The target was 7,8-dihydroneopterin aldolase from Flavobacteriales.

Target sequence: MGIIRVSGITVYAYHGCLEEESLIGSEYRVDVSLHCDFSSAAASDKLDETIDYVRVHEIVREQMAVRSKLLEHVGRRIIEATKAEFNMLKQVTVQVAKINPPINGMAREVSIEITG

Starting minibinder: QVARDARRLRRALREWKRLVRRNGTQERLAKADPEELADRIIAMGPYRLRSHLQNAQRAVELEQ

Computed backbone of the complex, before any changes:
């Protein structure tokens, strides 16, 4: 049992409930943790026996390019898309953080973390 | 400070619109009125103004 992490994925996107968010956008950070048994790939050195993390990065960018109102919604889409493509996955954890969020107060980010 | 942030926001939104039109990117901002958008954001108060300004400036940097 192991974990593959694709961390610090930086994407500019237009999520949020506010019309101004959909027009101006925000910077986002996405972190993905993929739980799977890659013991076979670790022994064989064969790429097709593990998760292609380059493809995981692409999936994240693709999902972030489709606007959602809620960060929970895009987080769920990333989990579903990743699991649909890599059936060896046991569990996926995704964090989606909106940087410099337009709230009435000082905060560097607002984030959600979802496991599925 | 609000007045300074407001002037910077108008400048950033005008530049952002100019860049998306130049680059041929089909953004909703390309069709938006930057002065109307700025007026709405300024009315939201100093924290939301600052946040949207920072994001607009970042958007300009990325569109360059």
């Amino acid at each position: 049992m192991g974990i593959i992490r694709v961390s610090g994925i930086t994407v500019y996107a237009y999520h949020g409930c506010l019309e101004e968010e959909s027009l101006i956008g925000s910077e986002y950070r996405v972190d993905v943790s993929l739980h799977c048994d890659f013991s076979s790939a670790a022994a064989s050195d064969k790429l097709d026996e593990t998760i292609d993390y380059v493809r995981v990065h692409e999936i994240v960018r693709e999902q972030m390019a489709v606007r959602s109102k809620l960060l929970e919604h895009v987080g769920r889409r990333i989990i579903e898309a990743t699991k649909a493509e890599f059936n060896m996955l046991k569990q996926v954890t995704v964090q989606v953080a909106k940087i410099n969020p337009p709230i009435n107060g000082m905060a560097r980010e607002v984030s959600i973390e979802i496991t599925g | 400070q609000v007045a300074r942030d407001a002037r910077r926001l108008r400048r950033a939104l005008r530049e952002w619109k100019r860049l998306v039109r130049r680059n041929g990117t089909q953004e909703r901002l390309a069709k938006a009125d930057p002065e109307e958008l700025a007026d709405r954001i300024i009315a939201m108060g100093p924290y939301r103004l600052r946040s949207h300004l920072q994001n607009a400036q970042r958007a300009v940097e990325l569109e360059q």

Every structure and every effect on binding described here was computed, not measured.

The first mutant, R48→L in binder helix 4, likely tied with the starting design on predicted binding and was set aside. Leucine lost arginine's hydrogen bond to the backbone of target P102 but still lay against P102, I103 and N104, suggesting that the bond added little.

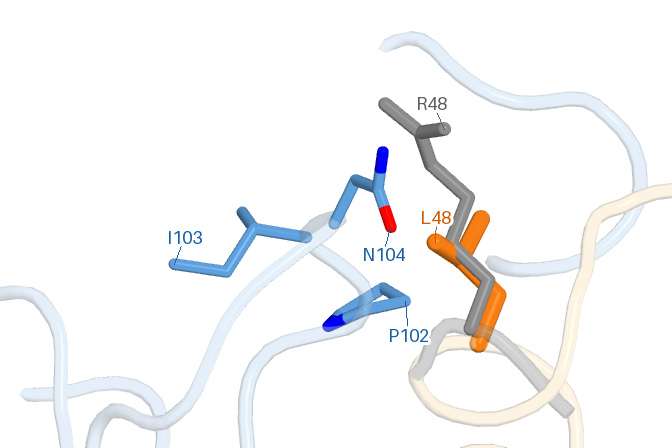
R48→L beside target P102, I103 and N104, with the old side chain gray, the new one orange and target residues blue. These views use one predicted model apiece and draw its polar contacts as dashes; the description keeps to bonds found in a majority of the models.

R40→L, in helix 3, was predicted to make the binder stick less tightly and was dropped. Arginine had formed salt bridges with target E19 and E20, whereas leucine found no lasting contact, and binder R48 also lost its bond to the target backbone. This acidic patch probably favored a positively charged partner.

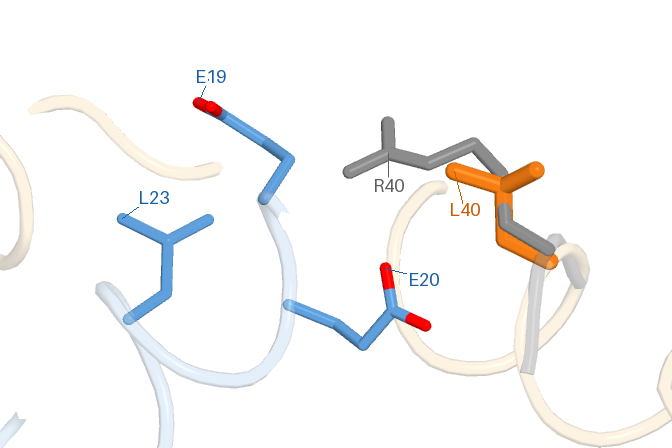
R40→L near target E19, E20 and L23.

Modelled affinity rose sharply following the paired swaps R48→F and S51→A, and this mutant became the running best. Phenylalanine covered the same target loop residues as arginine, without the hydrogen bond. Serine had bonded to the backbone of target N100 and P101; alanine bonded to N100 through its own backbone and stayed against P102. These contacts did not explain so large a gain, and this mutant alone could not separate the swaps.

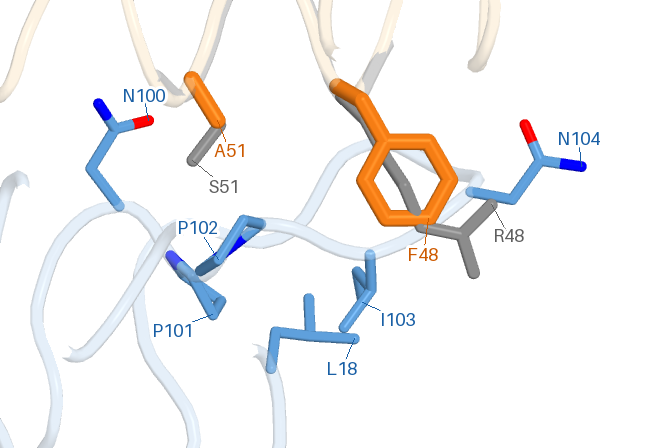
R48→F and S51→A with target L18 and the loop from N100 to N104.

Against the running best, H52→F in helix 4 won on predicted binding and was carried forward. Histidine had touched target E20, I24 and P102, and phenylalanine extended that reach to L18 and E21. The larger, nonpolar ring plausibly fitted better among the leucine, isoleucine and proline side chains there.

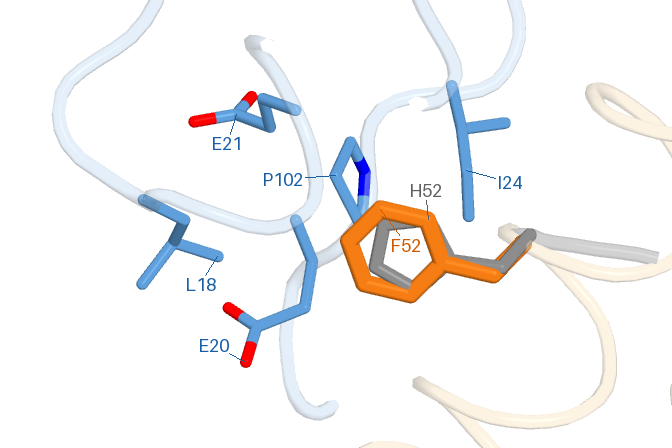
H52→F among target L18, E20, E21, I24 and P102.

With R28→T and L62→W together, the binder was expected to stick much as before, so neither was kept. Threonine, in helix 2, gave up hydrogen bonds to target S22 but stayed beside L23. Tryptophan, near the end of helix 4, spread from target Y12 onto T10 and V11 and bonded to E27. The swaps may have been neutral or may have cancelled out.

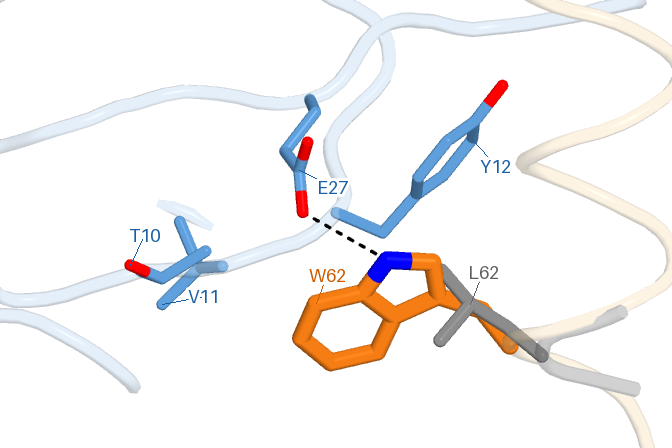
L62→W beside target T10, V11, Y12 and E27.

Computed affinity was maintained following R58→Q in helix 4, leaving the running best unchanged. A salt bridge to target E27 became a neutral hydrogen bond, while contact with Y12 persisted. The charge seemed dispensable here.

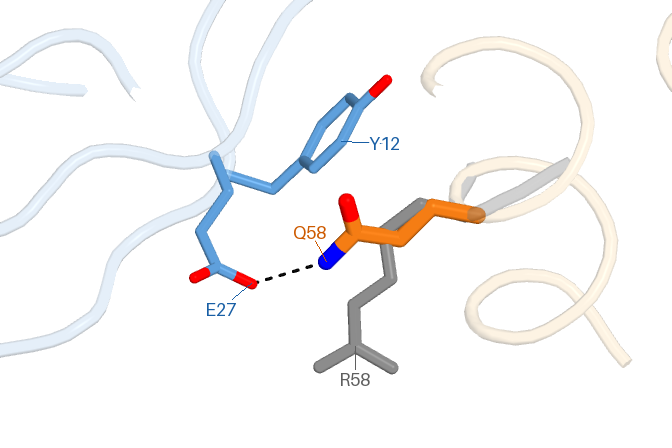
R58→Q with target Y12 and E27.

W16→Y, in helix 1, beat the running best on predicted binding and was adopted. Tryptophan had rested against target Y14, whereas tyrosine hydrogen-bonded to it and touched I24. Binder Q26 meanwhile traded its bond to target Y14 for one to the backbone of L23. Either the new contacts or the smaller ring could have helped.

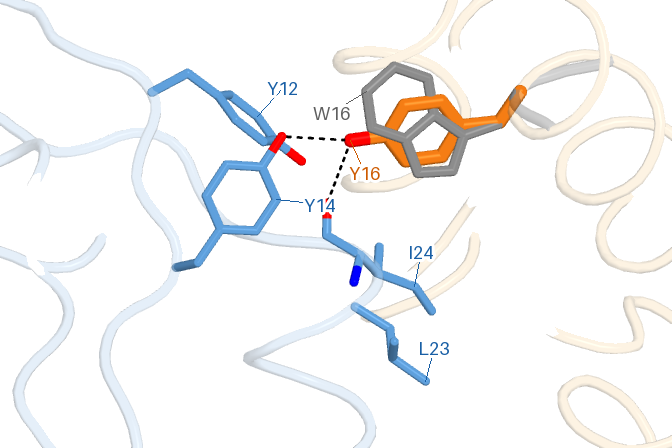
W16→Y near target Y12, Y14, L23 and I24.

Put simply, Y16→N left the modelled binder sticking about as tightly, and tyrosine stayed. Asparagine held no consistent contact with the target, having lost both Y14 and I24. The earlier gain therefore probably owed more to removing the bulky tryptophan than to tyrosine's hydrogen bond.

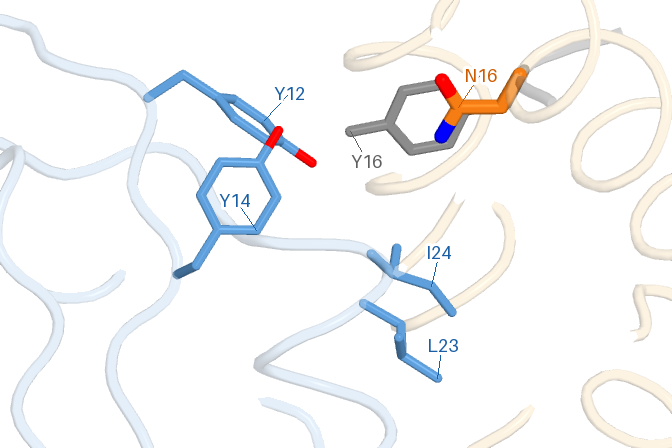
Y16→N near target Y12, Y14, L23 and I24.

Predicted affinity held level following R28→E, which was not retained. Arginine had bonded to target S22 and leaned on L23, but sat close to the positive charge of target R67. Glutamate removed that like-charge pairing, yet lost the bond and only grazed L23, so relief and loss may have balanced.

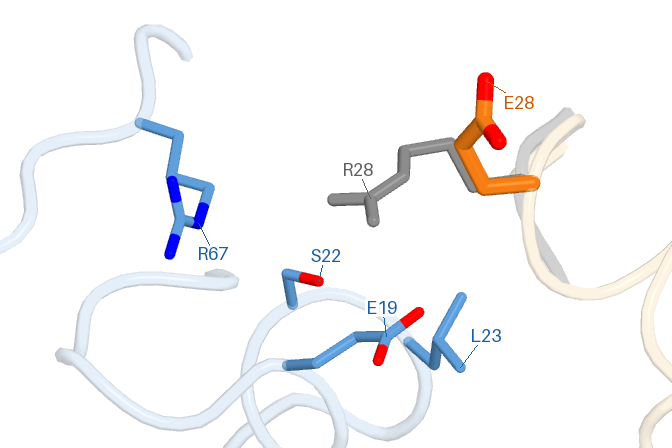
R28→E with target E19, S22, L23 and R67.

Against the running best, R58→L likely tied on computed binding and was passed over. Leucine lay against target Y12 and E27 with no salt bridge. Together with the glutamine result, this suggested that the position needed no polar bond to E27 at all.

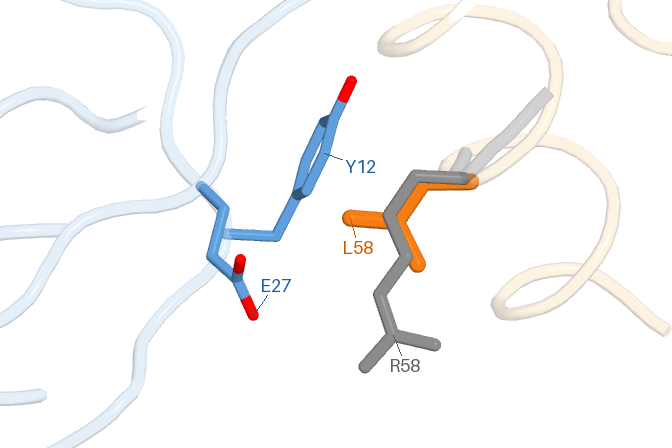
R58→L beside target Y12 and E27.

The double swap Q26→I and F52→Q was predicted to loosen the binder's hold greatly and was discarded. Isoleucine, in a binder loop, still met target Y14 but lost the hydrogen bonds to the backbone of S22 and L23. Glutamine at 52 retained only P102 from the broad target patch under phenylalanine, and binder Y16 also lost its contacts with target Y14 and I24. Removing the ring was a plausible cause, though neither swap was tested alone.

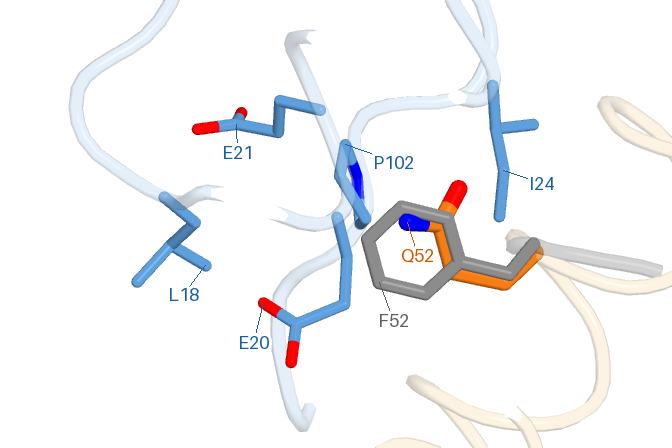
F52→Q among target L18, E20, E21, I24 and P102.

With the running best as reference, modelled affinity was maintained following Y16→R, so tyrosine again remained. Arginine kept a hydrogen bond to target Y14 and made another to the backbone of I24. Side chains as different as tyrosine, asparagine and arginine thus appeared interchangeable here.

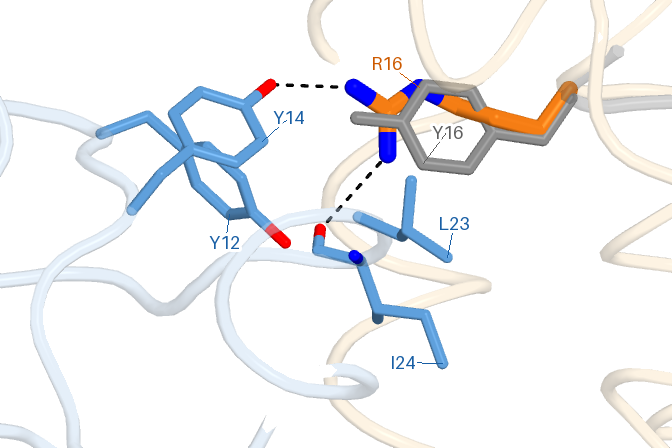
Y16→R near target Y12, Y14, L23 and I24.

Q54→Y, in helix 4, roughly matched the running best on predicted binding and was left out. Tyrosine still touched target N100 but lost glutamine's hydrogen bond to it, and binder N55 lost its bond to that residue's backbone. Such bonds may bring little net benefit, since water can also satisfy polar groups.

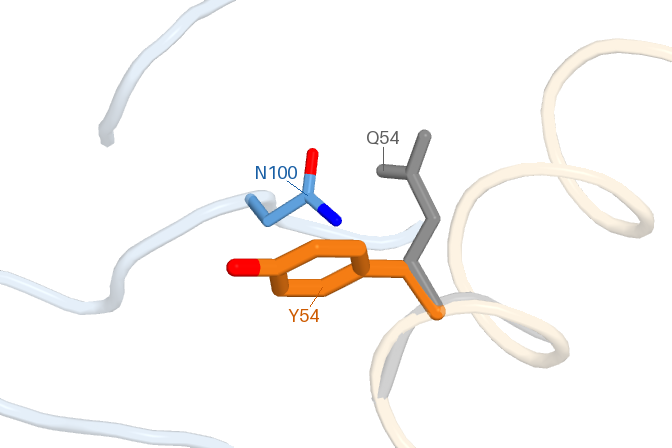
Q54→Y beside target N100.

Combining Y16→W with L37→F made the binder stick far less tightly in the prediction, and both were rejected. Tryptophan lost the bond to target Y14 and settled against L23 and I24. Phenylalanine, in helix 3, met target E20, L23 and I24, just as leucine had. Large rings converging on one patch may have crowded it, but the share of each swap was unresolved.

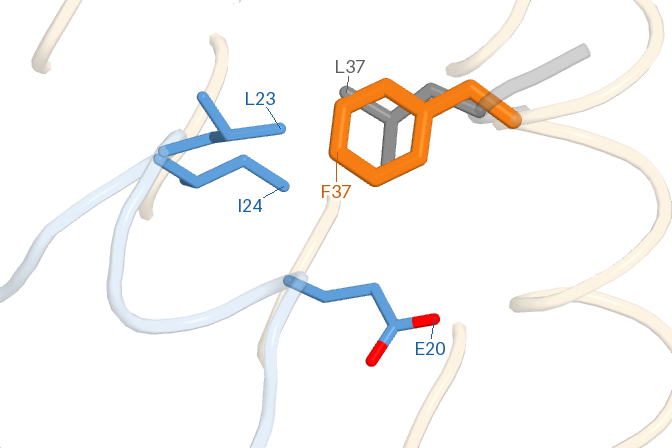
L37→F with target E20, L23 and I24.

Computed affinity was essentially unchanged following the reversal F48→R, and phenylalanine stayed. Arginine regained its bond to the backbone of target P102 and covered the same loop residues. Position 48 again looked tolerant, which pointed to S51→A as the likelier source of the large early gain, although the surrounding design had changed since then.

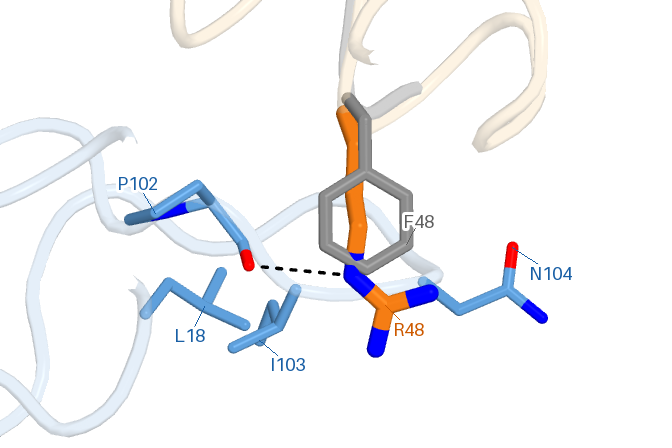
F48→R near target L18, P102, I103 and N104.

Against the running best, L37→A likely tied on modelled binding and was not taken forward. Alanine only brushed target E20 and L23 and no longer reached I24, while binder A32 picked up contact with L23. Leucine's bulk was apparently unnecessary.

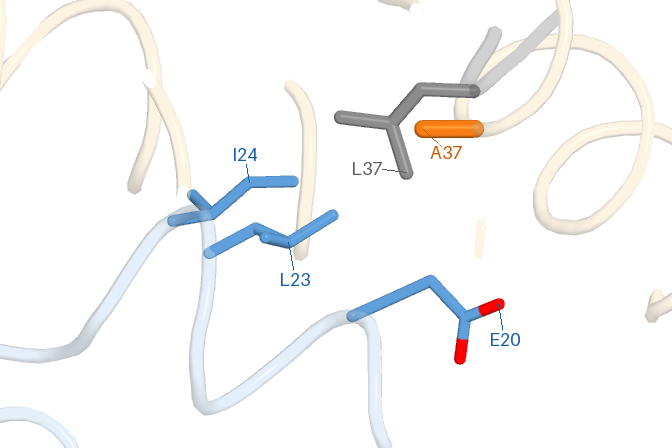
L37→A beside target E20, L23 and I24.

Q26→M was expected to leave the binder sticking just about as before, so the running best stood. Methionine lay against target Y14 and L23 without glutamine's bonds to the target backbone. That tolerance of a nonpolar residue strengthened the suspicion that F52→Q had driven the loss when paired with Q26→I.

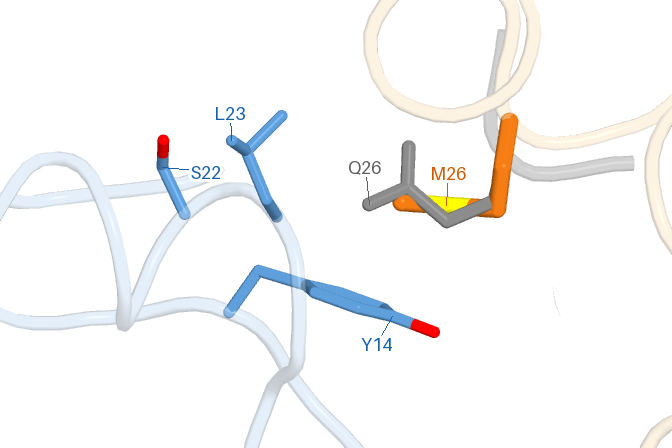
Q26→M with target Y14, S22 and L23.

The best design overall carried W16→Y, R48→F, S51→A and H52→F, and its predicted binding was far better than that of the start, with a confidently modelled interface.

Final sequence: QVARDARRLRRALREYKRLVRRNGTQERLAKADPEELADRIIAMGPYFLRAFLQNAQRAVELEQ

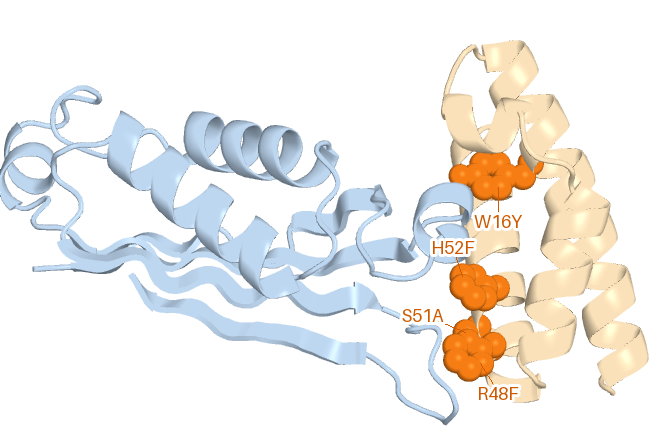
The final complex, with the target pale blue, the binder pale orange and side chains that differ from the start as orange spheres.

For this target, the predictions favored phenylalanine at binder position 52, spanning the surface from target L18 and I24 to P102, and a positive side chain at 40, facing target E19 and E20. They also appeared to favor a small, nonpolar alanine at 51 against target P102, although that swap was never made alone. Binder Y47 along the target's N104 to M106 loop, and binder N55 and A59 beside target Y12, extended the interface but went untested.

Binder position 16 accepted tyrosine, asparagine or arginine, and positions 26, 28, 48, 54 and 58 tolerated the single swaps tried, even when hydrogen bonds or a salt bridge vanished. The predictions argued against replacing the charge at 40 with leucine, against tryptophan at 16, especially alongside phenylalanine at 37, and probably against exchanging the ring at 52 for a flexible polar side chain.